The target is nitrogen regulatory protein P-II, a signalling protein that helps cells adjust their nitrogen metabolism. The binder is an antibody Fv, numbered sequentially along each chain.

Target sequence: MRMITAIIRPHKYDELRDALVALGIEGITKTQVAGFGRQRGQTEIYRGREYEVTDVPKLRIDVAVPSGMVDKALAEIEKVTHTGKIGDGKIFVTPLERVIRIRTGEQNENALD

Starting binder: VH: QVQLKESGPGLVAPSQSLSITCTVSGFPLDTQPYNWVRQPPGKGLEWLGMIQTDGRTAYNSALKSRLSISKDNSKSQVFLKMNSLHTDDTARYYCARKYLSGLEYWGQGTTLTVSS VL: DIQMTQSPASLSASVGETVTITCRASGNVYNTVAWYQQKQGKSPQLLVYYNTVLADGVPSRFSGSGSGTQYSLKINSLQPEDFGSYYCQHTLSTPYTFGGGTKLEIK

Co-folded model of the target and the binder:
């Protein structure tokens, strides 16, 4: 069981959601976030130096997937969200120790189907 | 449709340099990494190096001192240079576009023969 | 650098048989494994990437599996067009090394 967290360009969300649903992944959590990195928002000059001071809007997408789906989910997320330009974001994969479906009490991979 | 075509000198004497051009059509160069791979006659594939979308490069550790990869995005061309050629460098040389975790599109390759 | 050790180096099988080719990585490659088919006189073609994901147009009789340091390509119900050479590759980090190859010959 893995949690896949993708930090993506906001305009890629609709396409990503549809691709994940087509794979059978329907439990998608979306969080609005701001990113600071190599993709400049604005540039300010202070005492003759250039500074990056503005965060860039991004979306955080969290999906919990069975271990057997991880490869396919990663491939599809990259495929949909890739532009090749700075600011495409990152995908993080973390192990999940326990998953519990609140409504039924189903455990682990049975809670992900 | 993406197409890759390698062009090179065909035959080169030992100790000279190789220059091979990969011409890419149907896709901008600045959106994907490009790789160079060679295959000696009757042998397996050997990864030579790559160039990232931002121009950073990485090379085969055994060949690093002799390799240089560059590109010209405006001409849609990727370049491989190899110095101090040996007869062991006789091979078919491929360029390939990396997409996700694989080399998705390959050129037909160009044969280099290094002969004294 | 991570090395890929591919076996067997050659394999003979009949049409309709199932064959398995294996690759052992010298370190964990986190399923960033690709498999290629190369027919005589042709460029390699991508079959599988991300260990288990079939490239577009690849028949479902091909499948990749494995984790950690051990990976396999399986060809179910071998067809005459499957004759050729097969290579694994990892793409975790440069250098993106290939396995030594497997020549698949049909009896």
């Amino acid at each position: 069981m893995r949690m896949i967290t993708a930090i993506i360009r906001p305009h890629k969300y609709d396409e990503l959601r549809d691709a994940l649903v087509a794979l059978g992944i329907e439990g998608i959590t979306k969080t609005q976030v701001a990113g600071f990195g190599r993709q400049r928002g604005q540039t300010e000059i202070y005492r003759g130096r250039e500074y990056e001071v503005t965060d860039v809007p991004k979306l955080r997408i969290d999906v919990a997937v069975p271990s057997g789906m991880v490869d396919k989910a990663l491939a599809e997320i990259e495929k949909v969200t890739h532009t090749g330009k700075i600011g495409d974001g990152k995908i993080f994969v973390t192990p999940l120790e326990r998953v519990i479906r609140i409504r039924t009490g189903e455990q682990n991979e049975n809670a992900l189907d | 449709q993406v197409q890759l075509k390698e062009s090179g000198p065909g035959l080169v004497a030992p100790s000279q340099s190789l220059s091979i051009t990969c011409t890419v059509s149907g896709f901008p160069l600045d959106t994907q990494p490009y790789n160079w791979v060679r295959q000696p006659p009757g042998k397996g594939l050997e990864w030579l190096g790559m160039i990232q979308t931002d121009g950073r490069t990485a090379y085969n550790s055994a060949l690093k001192s002799r390799l240089s990869i560059s590109k010209d995005n405006s001409k849609s061309q990727v370049f491989l240079k190899m110095n101090s050629l040996h007869t062991d460098d006789t091979a078919r040389y491929y360029c390939a576009r990396k997409y996700l975790s694989g080399l998705e599109y390959w050129g037909q390759g160009t044969t280099l023969t290094v002969s004294s | 650098d991570i090395q890929m050790t591919q076996s067997p180096a050659s394999l003979s099988a009949s049409v309709g048989e199932t064959v398995t080719i294996t690759c052992r990585a010298s370190g964990n490659v986190y399923n960033t494994v690709a498999w290629y088919q190369q027919k005589q006189g042709k460029s390699p073609q991508l079959l599988v990437y991300y260990n288990t994901v079939l490239a577009d147009g690849v028949p479902s009789r091909f499948s990749g599996s494995g984790s950690g340091t051990q990976y396999s390509l399986k060809i179910n119900s071998l067809q005459p067009e499957d004759f050729g050479s097969y290579y694994c590759q990892h793409t975790l980090s440069t250098p993106y090394t290939f396995g030594g190859g497997t020549k698949l010959e049909i009896k």

The site includes a target helix bearing D71, K72, A75, E78 and K79, and the following loop from H82 to K85. All structures and binding outcomes here are computational predictions, not experimental measurements. Each variant is built from and compared with the parent, the best design so far.

## Variant 1

Q: Could you tell me whether Q to K at heavy-chain position 32, N to Q at light-chain position 31 and Y to H at light-chain position 50 are likely to hurt the interaction?

A: Yes, they are predicted to hurt it badly. In the parent, heavy-chain Q32 hydrogen-bonds to target H82, light-chain N31 to target D71, and light-chain Y50 to target E78. The variant has no reliable pose, and no single substitution can be blamed.

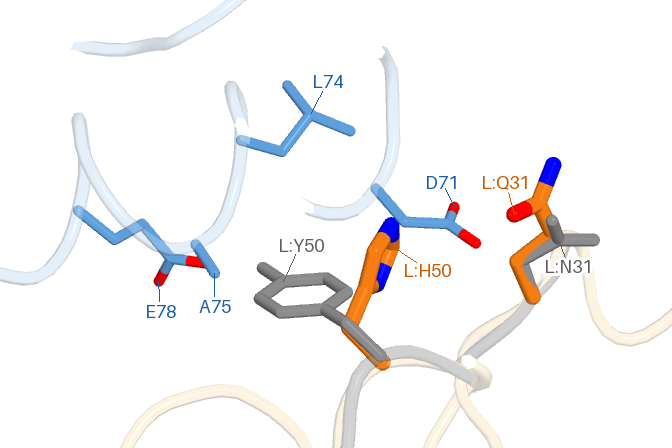
Light-chain Y50H and N31Q, overlaid on the parent's pose near target D71, A75 and E78, with old side chains gray, new ones orange and target residues blue. These views use one predicted model apiece and draw its polar contacts as dashes; a bond that most other predictions lack is treated as absent in the text.

## Variant 2

Q: Do T to R at heavy-chain position 31, L to Y at heavy-chain position 100 and N to R at light-chain position 31 damage binding?

A: They do; predicted binding suffers greatly. The parent's heavy-chain T31 makes a backbone hydrogen bond to target H82, while L100 rests against target A75, E78 and K79. All the replacements are bulkier and may crowd the site, but the model cannot place this variant with confidence.

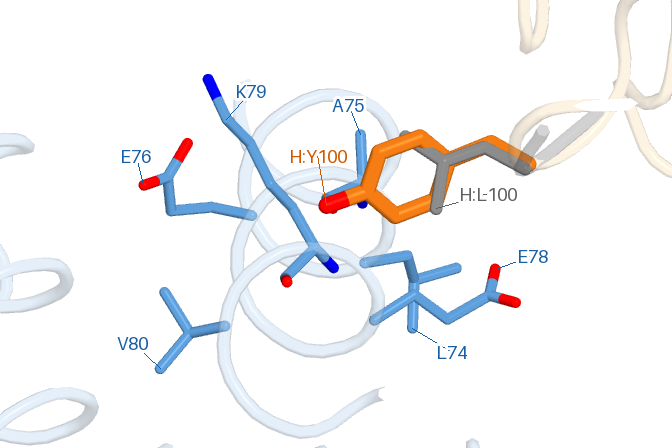
Heavy-chain L100Y, overlaid on the parent's pose near target A75, E78 and K79.

## Variant 3

Q: Does Y to R at light-chain position 50 leave binding unchanged?

A: No, predicted binding drops sharply. This CDR-L2 tyrosine lies against target A75 while bonding to E78. Arginine could in principle pair with the glutamate, yet no dependable pose emerges. Its charge apparently cannot replace the tyrosine's fit.

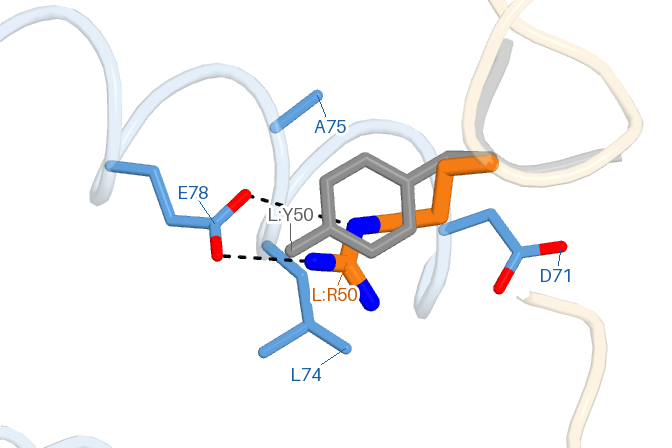
Light-chain Y50R beside target D71, A75 and E78.

## Variant 4

Q: Does binding survive Y to F at light-chain position 50 intact?

A: No, it is predicted to weaken greatly. Phenylalanine keeps the ring and removes only the hydroxyl, yet the complex can no longer be modeled with confidence. This suggests that the hydroxyl's bond to target E78 is central.

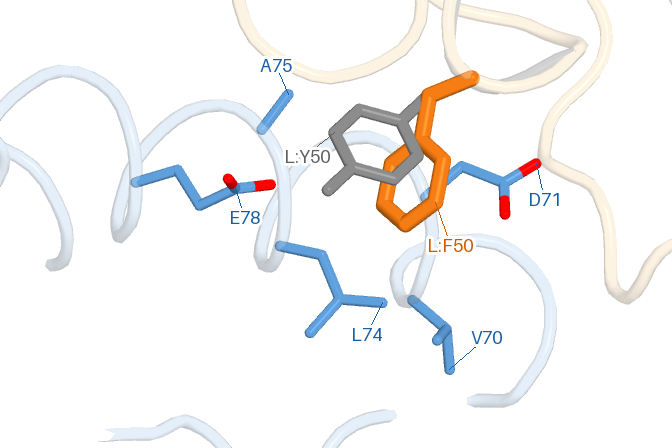
Light-chain Y50F, overlaid on the parent's pose near target A75 and E78.

## Variant 5

Q: Does a heavy-chain variant with D to E at position 30, Q to E at position 32 and T to N at position 53 enhance binding?

A: Yes, it enhances predicted binding and becomes the parent. Heavy-chain T53, in CDR-H2, only grazes target G84, whereas N53 hydrogen-bonds to its backbone. In CDR-H1, E32 retains glutamine's bond and packing with target H82, while E30 gives up aspartate's salt bridge to target K85. The new backbone bond may outweigh that loss, though the substitutions are not separated.

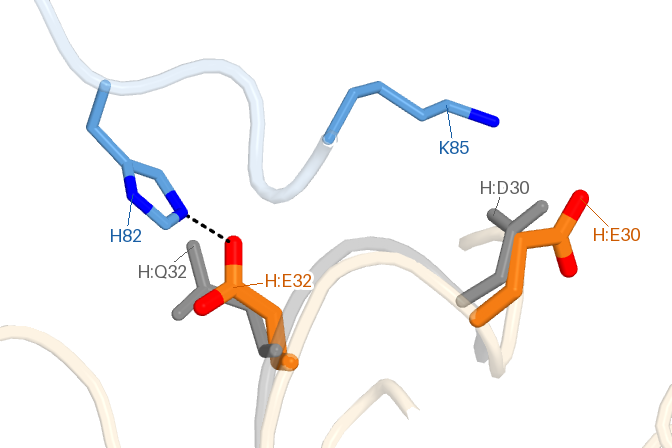
Heavy-chain Q32E and D30E beside target H82 and K85.

## Variant 6

Q: Are Q to N at heavy-chain position 52 and T to S at light-chain position 52 likely to hurt the interaction?

A: No, they are expected to help, and both carry forward. Light-chain S52 keeps threonine's hydrogen bond to target D71, so the methyl group seems dispensable. Heavy-chain position 52 has no lasting target contact before or after. The contacts do not explain the gain.

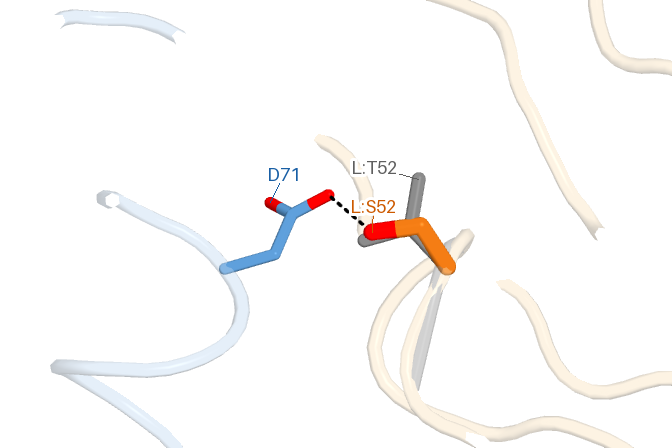
Light-chain T52S beside target D71.

## Variant 7

Q: Does Y to V at light-chain position 49 damage binding?

A: It doesn't; predicted binding improves, and valine is kept. The framework tyrosine leans on target A75, whereas valine makes no stable target contact. Relative to the parent, heavy-chain L100 gains packing against A75 and loses it against K79. Removing the ring may let this CDR-H3 leucine settle more comfortably on the helix.

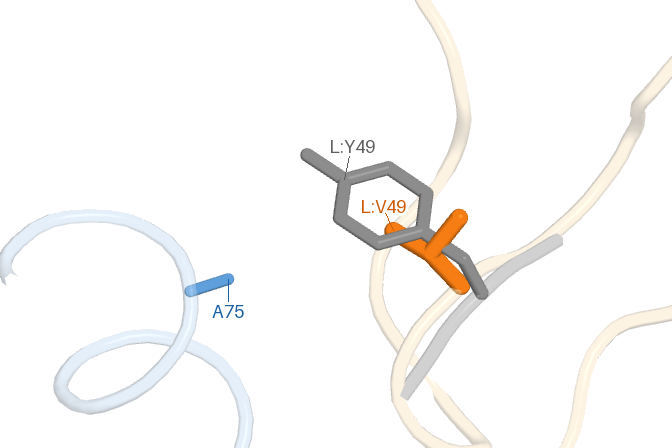
Light-chain Y49V beside target A75.

## Variant 8

Q: Do E to L at heavy-chain position 32, R to K at heavy-chain position 56 and Y to F at light-chain position 50 leave binding unchanged?

A: No, predicted binding falls steeply, with no trustworthy pose. The new leucine and phenylalanine side chains cannot hydrogen-bond to target H82 and E78, and lysine preserves a positive charge that, in the parent, sits near target R38. The phenylalanine, already costly alone, could account for the result.

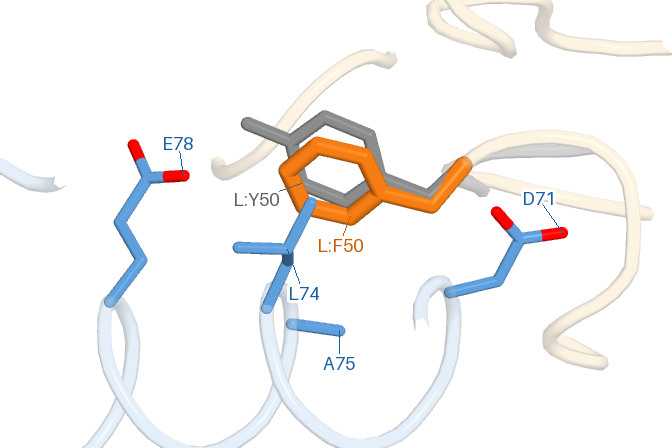
Light-chain Y50F beside target A75 and E78.

## Variant 9

Q: Does binding survive E to R at heavy-chain position 32 intact?

A: No, it weakens in the model. Arginine still lies against target H82 but loses the hydrogen bond. Glutamate and glutamine can both accept a bond from histidine, while arginine's side chain is a donor, so an acceptor seems preferred here.

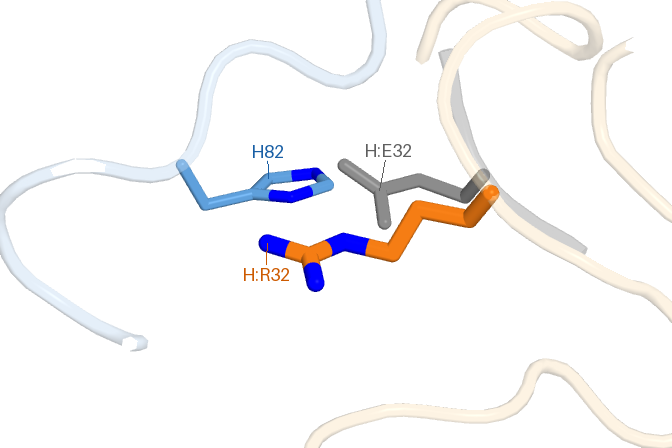
Heavy-chain E32R beside target H82.

## Variant 10

Q: Does a variant with Y to F at heavy-chain position 99, L to D at heavy-chain position 100 and Y to R at light-chain position 50 enhance binding?

A: No, it greatly reduces predicted binding and yields no reliable pose. The parent's heavy-chain Y99 only brushes target K79, but L100 and light-chain Y50 both cover target A75 and E78. Charged replacements probably suit that patch poorly, and aspartate could repel E78.

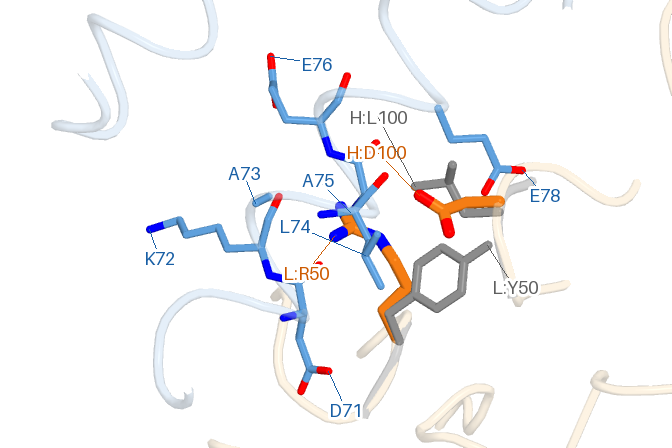
Light-chain Y50R and heavy-chain L100D, overlaid on the parent's pose near target A75 and E78.

## Variant 11

Q: Are R to K at heavy-chain position 56, Y to K at light-chain position 50 and S to D at light-chain position 52 likely to hurt the interaction?

A: Yes, they are expected to hurt it severely. The tyrosine that bonds to target E78 is gone, and an acid replaces the serine that bonds to target D71, inviting repulsion. Heavy-chain position 56 stays positive. Without a credible pose, these explanations remain tentative.

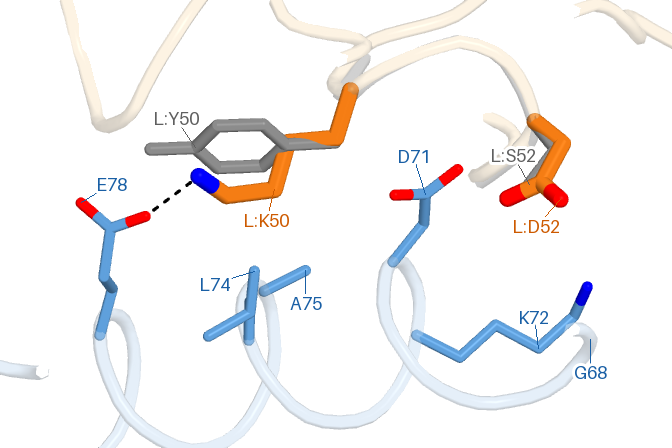
Light-chain Y50K and S52D beside target D71, A75 and E78.

## Variant 12

Q: Do T to Q at heavy-chain position 31, L to Y at heavy-chain position 100 and Y to F at light-chain position 50 damage binding?

A: They do; predicted binding suffers heavily, and the pose is uncertain. Heavy-chain T31 bonds to target H82 through backbone, which glutamine might preserve, while tyrosine may crowd L100's place on the helix. Losing the light-chain Y50 hydroxyl could suffice, so little is learned about the others.

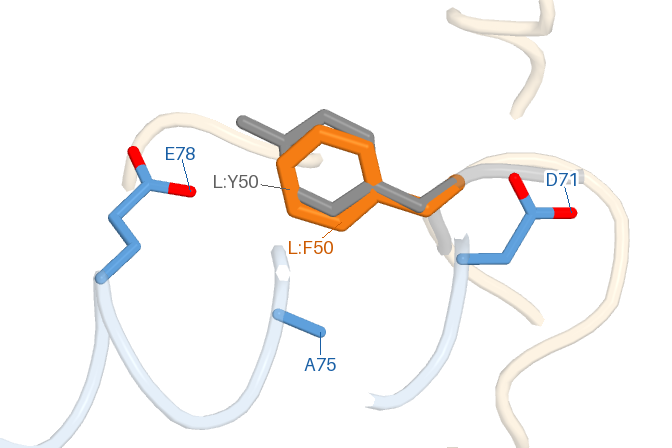
Light-chain Y50F beside target D71, A75 and E78.

## Variant 13

Q: Do E to Q at heavy-chain position 32 and N to T at heavy-chain position 53 leave binding unchanged?

A: No, predicted binding goes down with these returns to the starting residues. Q32 keeps the same contacts with target H82, but T53 loses the bond to the backbone of target G84. That points toward asparagine's longer reach, although glutamate's charge may also matter.

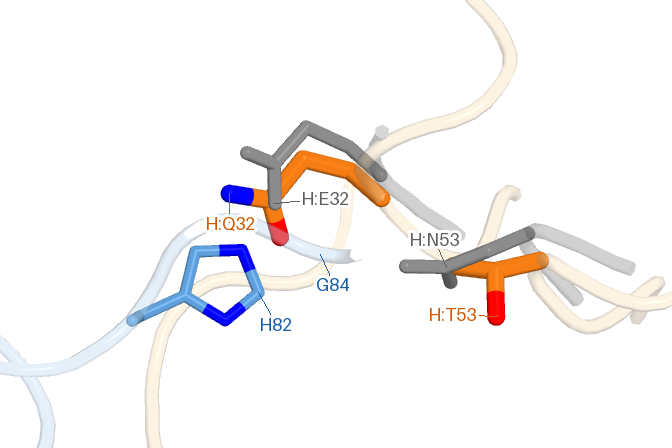
Heavy-chain E32Q and N53T beside target H82 and G84.

## Variant 14

Q: Does binding survive E to Q at heavy-chain position 30, T to I at heavy-chain position 31 and Y to L at light-chain position 50 intact?

A: No, it is expected to weaken greatly. Light-chain L50 rests on target L74 and A75 but no longer engages E78. Heavy-chain I31 loses the backbone bond to target H82, and Q30 loses a faint contact with G84. Heavy-chain L100 regains packing on target K79, but nonpolar contact apparently cannot offset the missing hydrogen bonds.

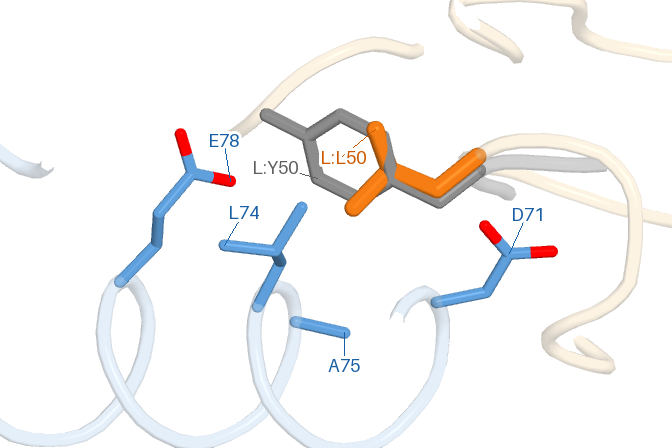
Light-chain Y50L beside target L74, A75 and E78.

## Variant 15

Q: Does L to R at heavy-chain position 100 enhance binding?

A: No, it sharply reduces predicted binding. Arginine still lies against target A75 and E78 and even adds a hydrogen bond to the A75 backbone, so the contacts alone do not explain the loss. Partly burying a charge near target K79 may cost more than the bond returns.

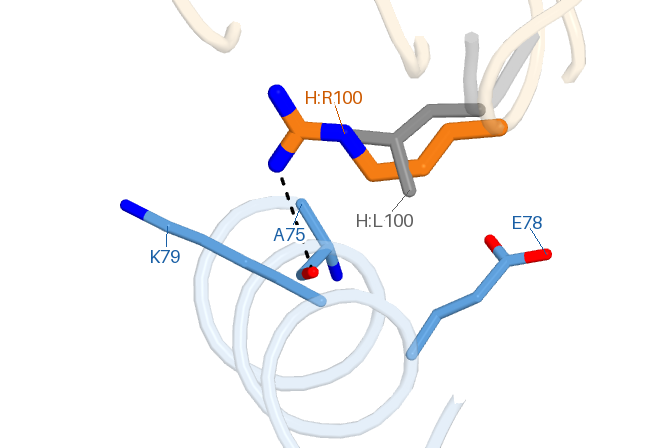
Heavy-chain L100R beside target A75, E78 and K79.

## What the target wants

The best design is variant 7, carrying heavy-chain D30E, Q32E, Q52N and T53N with light-chain Y49V and T52S. Its predicted binding is far better than the starting design's, and its interface is modeled with moderate confidence.

Final binder: VH: QVQLKESGPGLVAPSQSLSITCTVSGFPLETEPYNWVRQPPGKGLEWLGMINNDGRTAYNSALKSRLSISKDNSKSQVFLKMNSLHTDDTARYYCARKYLSGLEYWGQGTTLTVSS VL: DIQMTQSPASLSASVGETVTITCRASGNVYNTVAWYQQKQGKSPQLLVVYNSVLADGVPSRFSGSGSGTQYSLKINSLQPEDFGSYYCQHTLSTPYTFGGGTKLEIK

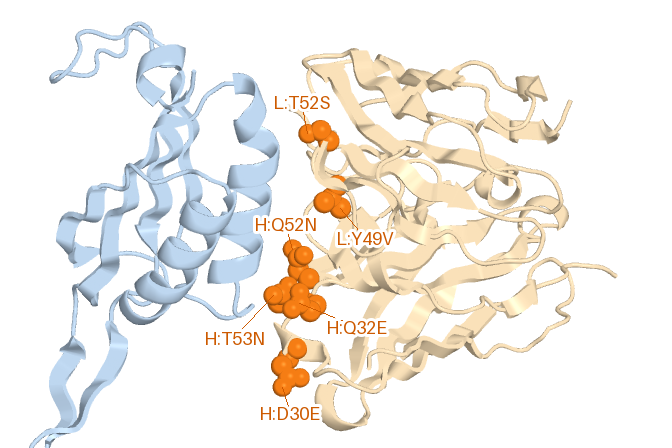
The final complex, with the target pale blue, the binder pale orange and side chains that differ from the start as orange spheres.

On the target helix, the predictions favor tyrosine at light-chain position 50, with its ring against A75 and its hydroxyl available to E78. They favor leucine at heavy-chain position 100 and valine over tyrosine at light-chain position 49. Small, neutral, polar light-chain residues N31, N51 and S52 hydrogen-bond to target D71, while V53 lies against target D71, K72 and A75.

Along the target loop, the predictions favor an acceptor at heavy-chain position 32 for H82, paired with asparagine at position 53 for the G84 backbone. Heavy-chain T31 adds a backbone bond to H82. Heavy-chain D54 forms a salt bridge with target R38, although the like charge of heavy-chain R56 remains nearby.

The predictions most clearly argue against replacing light-chain Y50, even with phenylalanine, and against arginine at heavy-chain positions 32 and 100. An acid facing target D71 also looks unfavorable, though it appears only alongside other substitutions.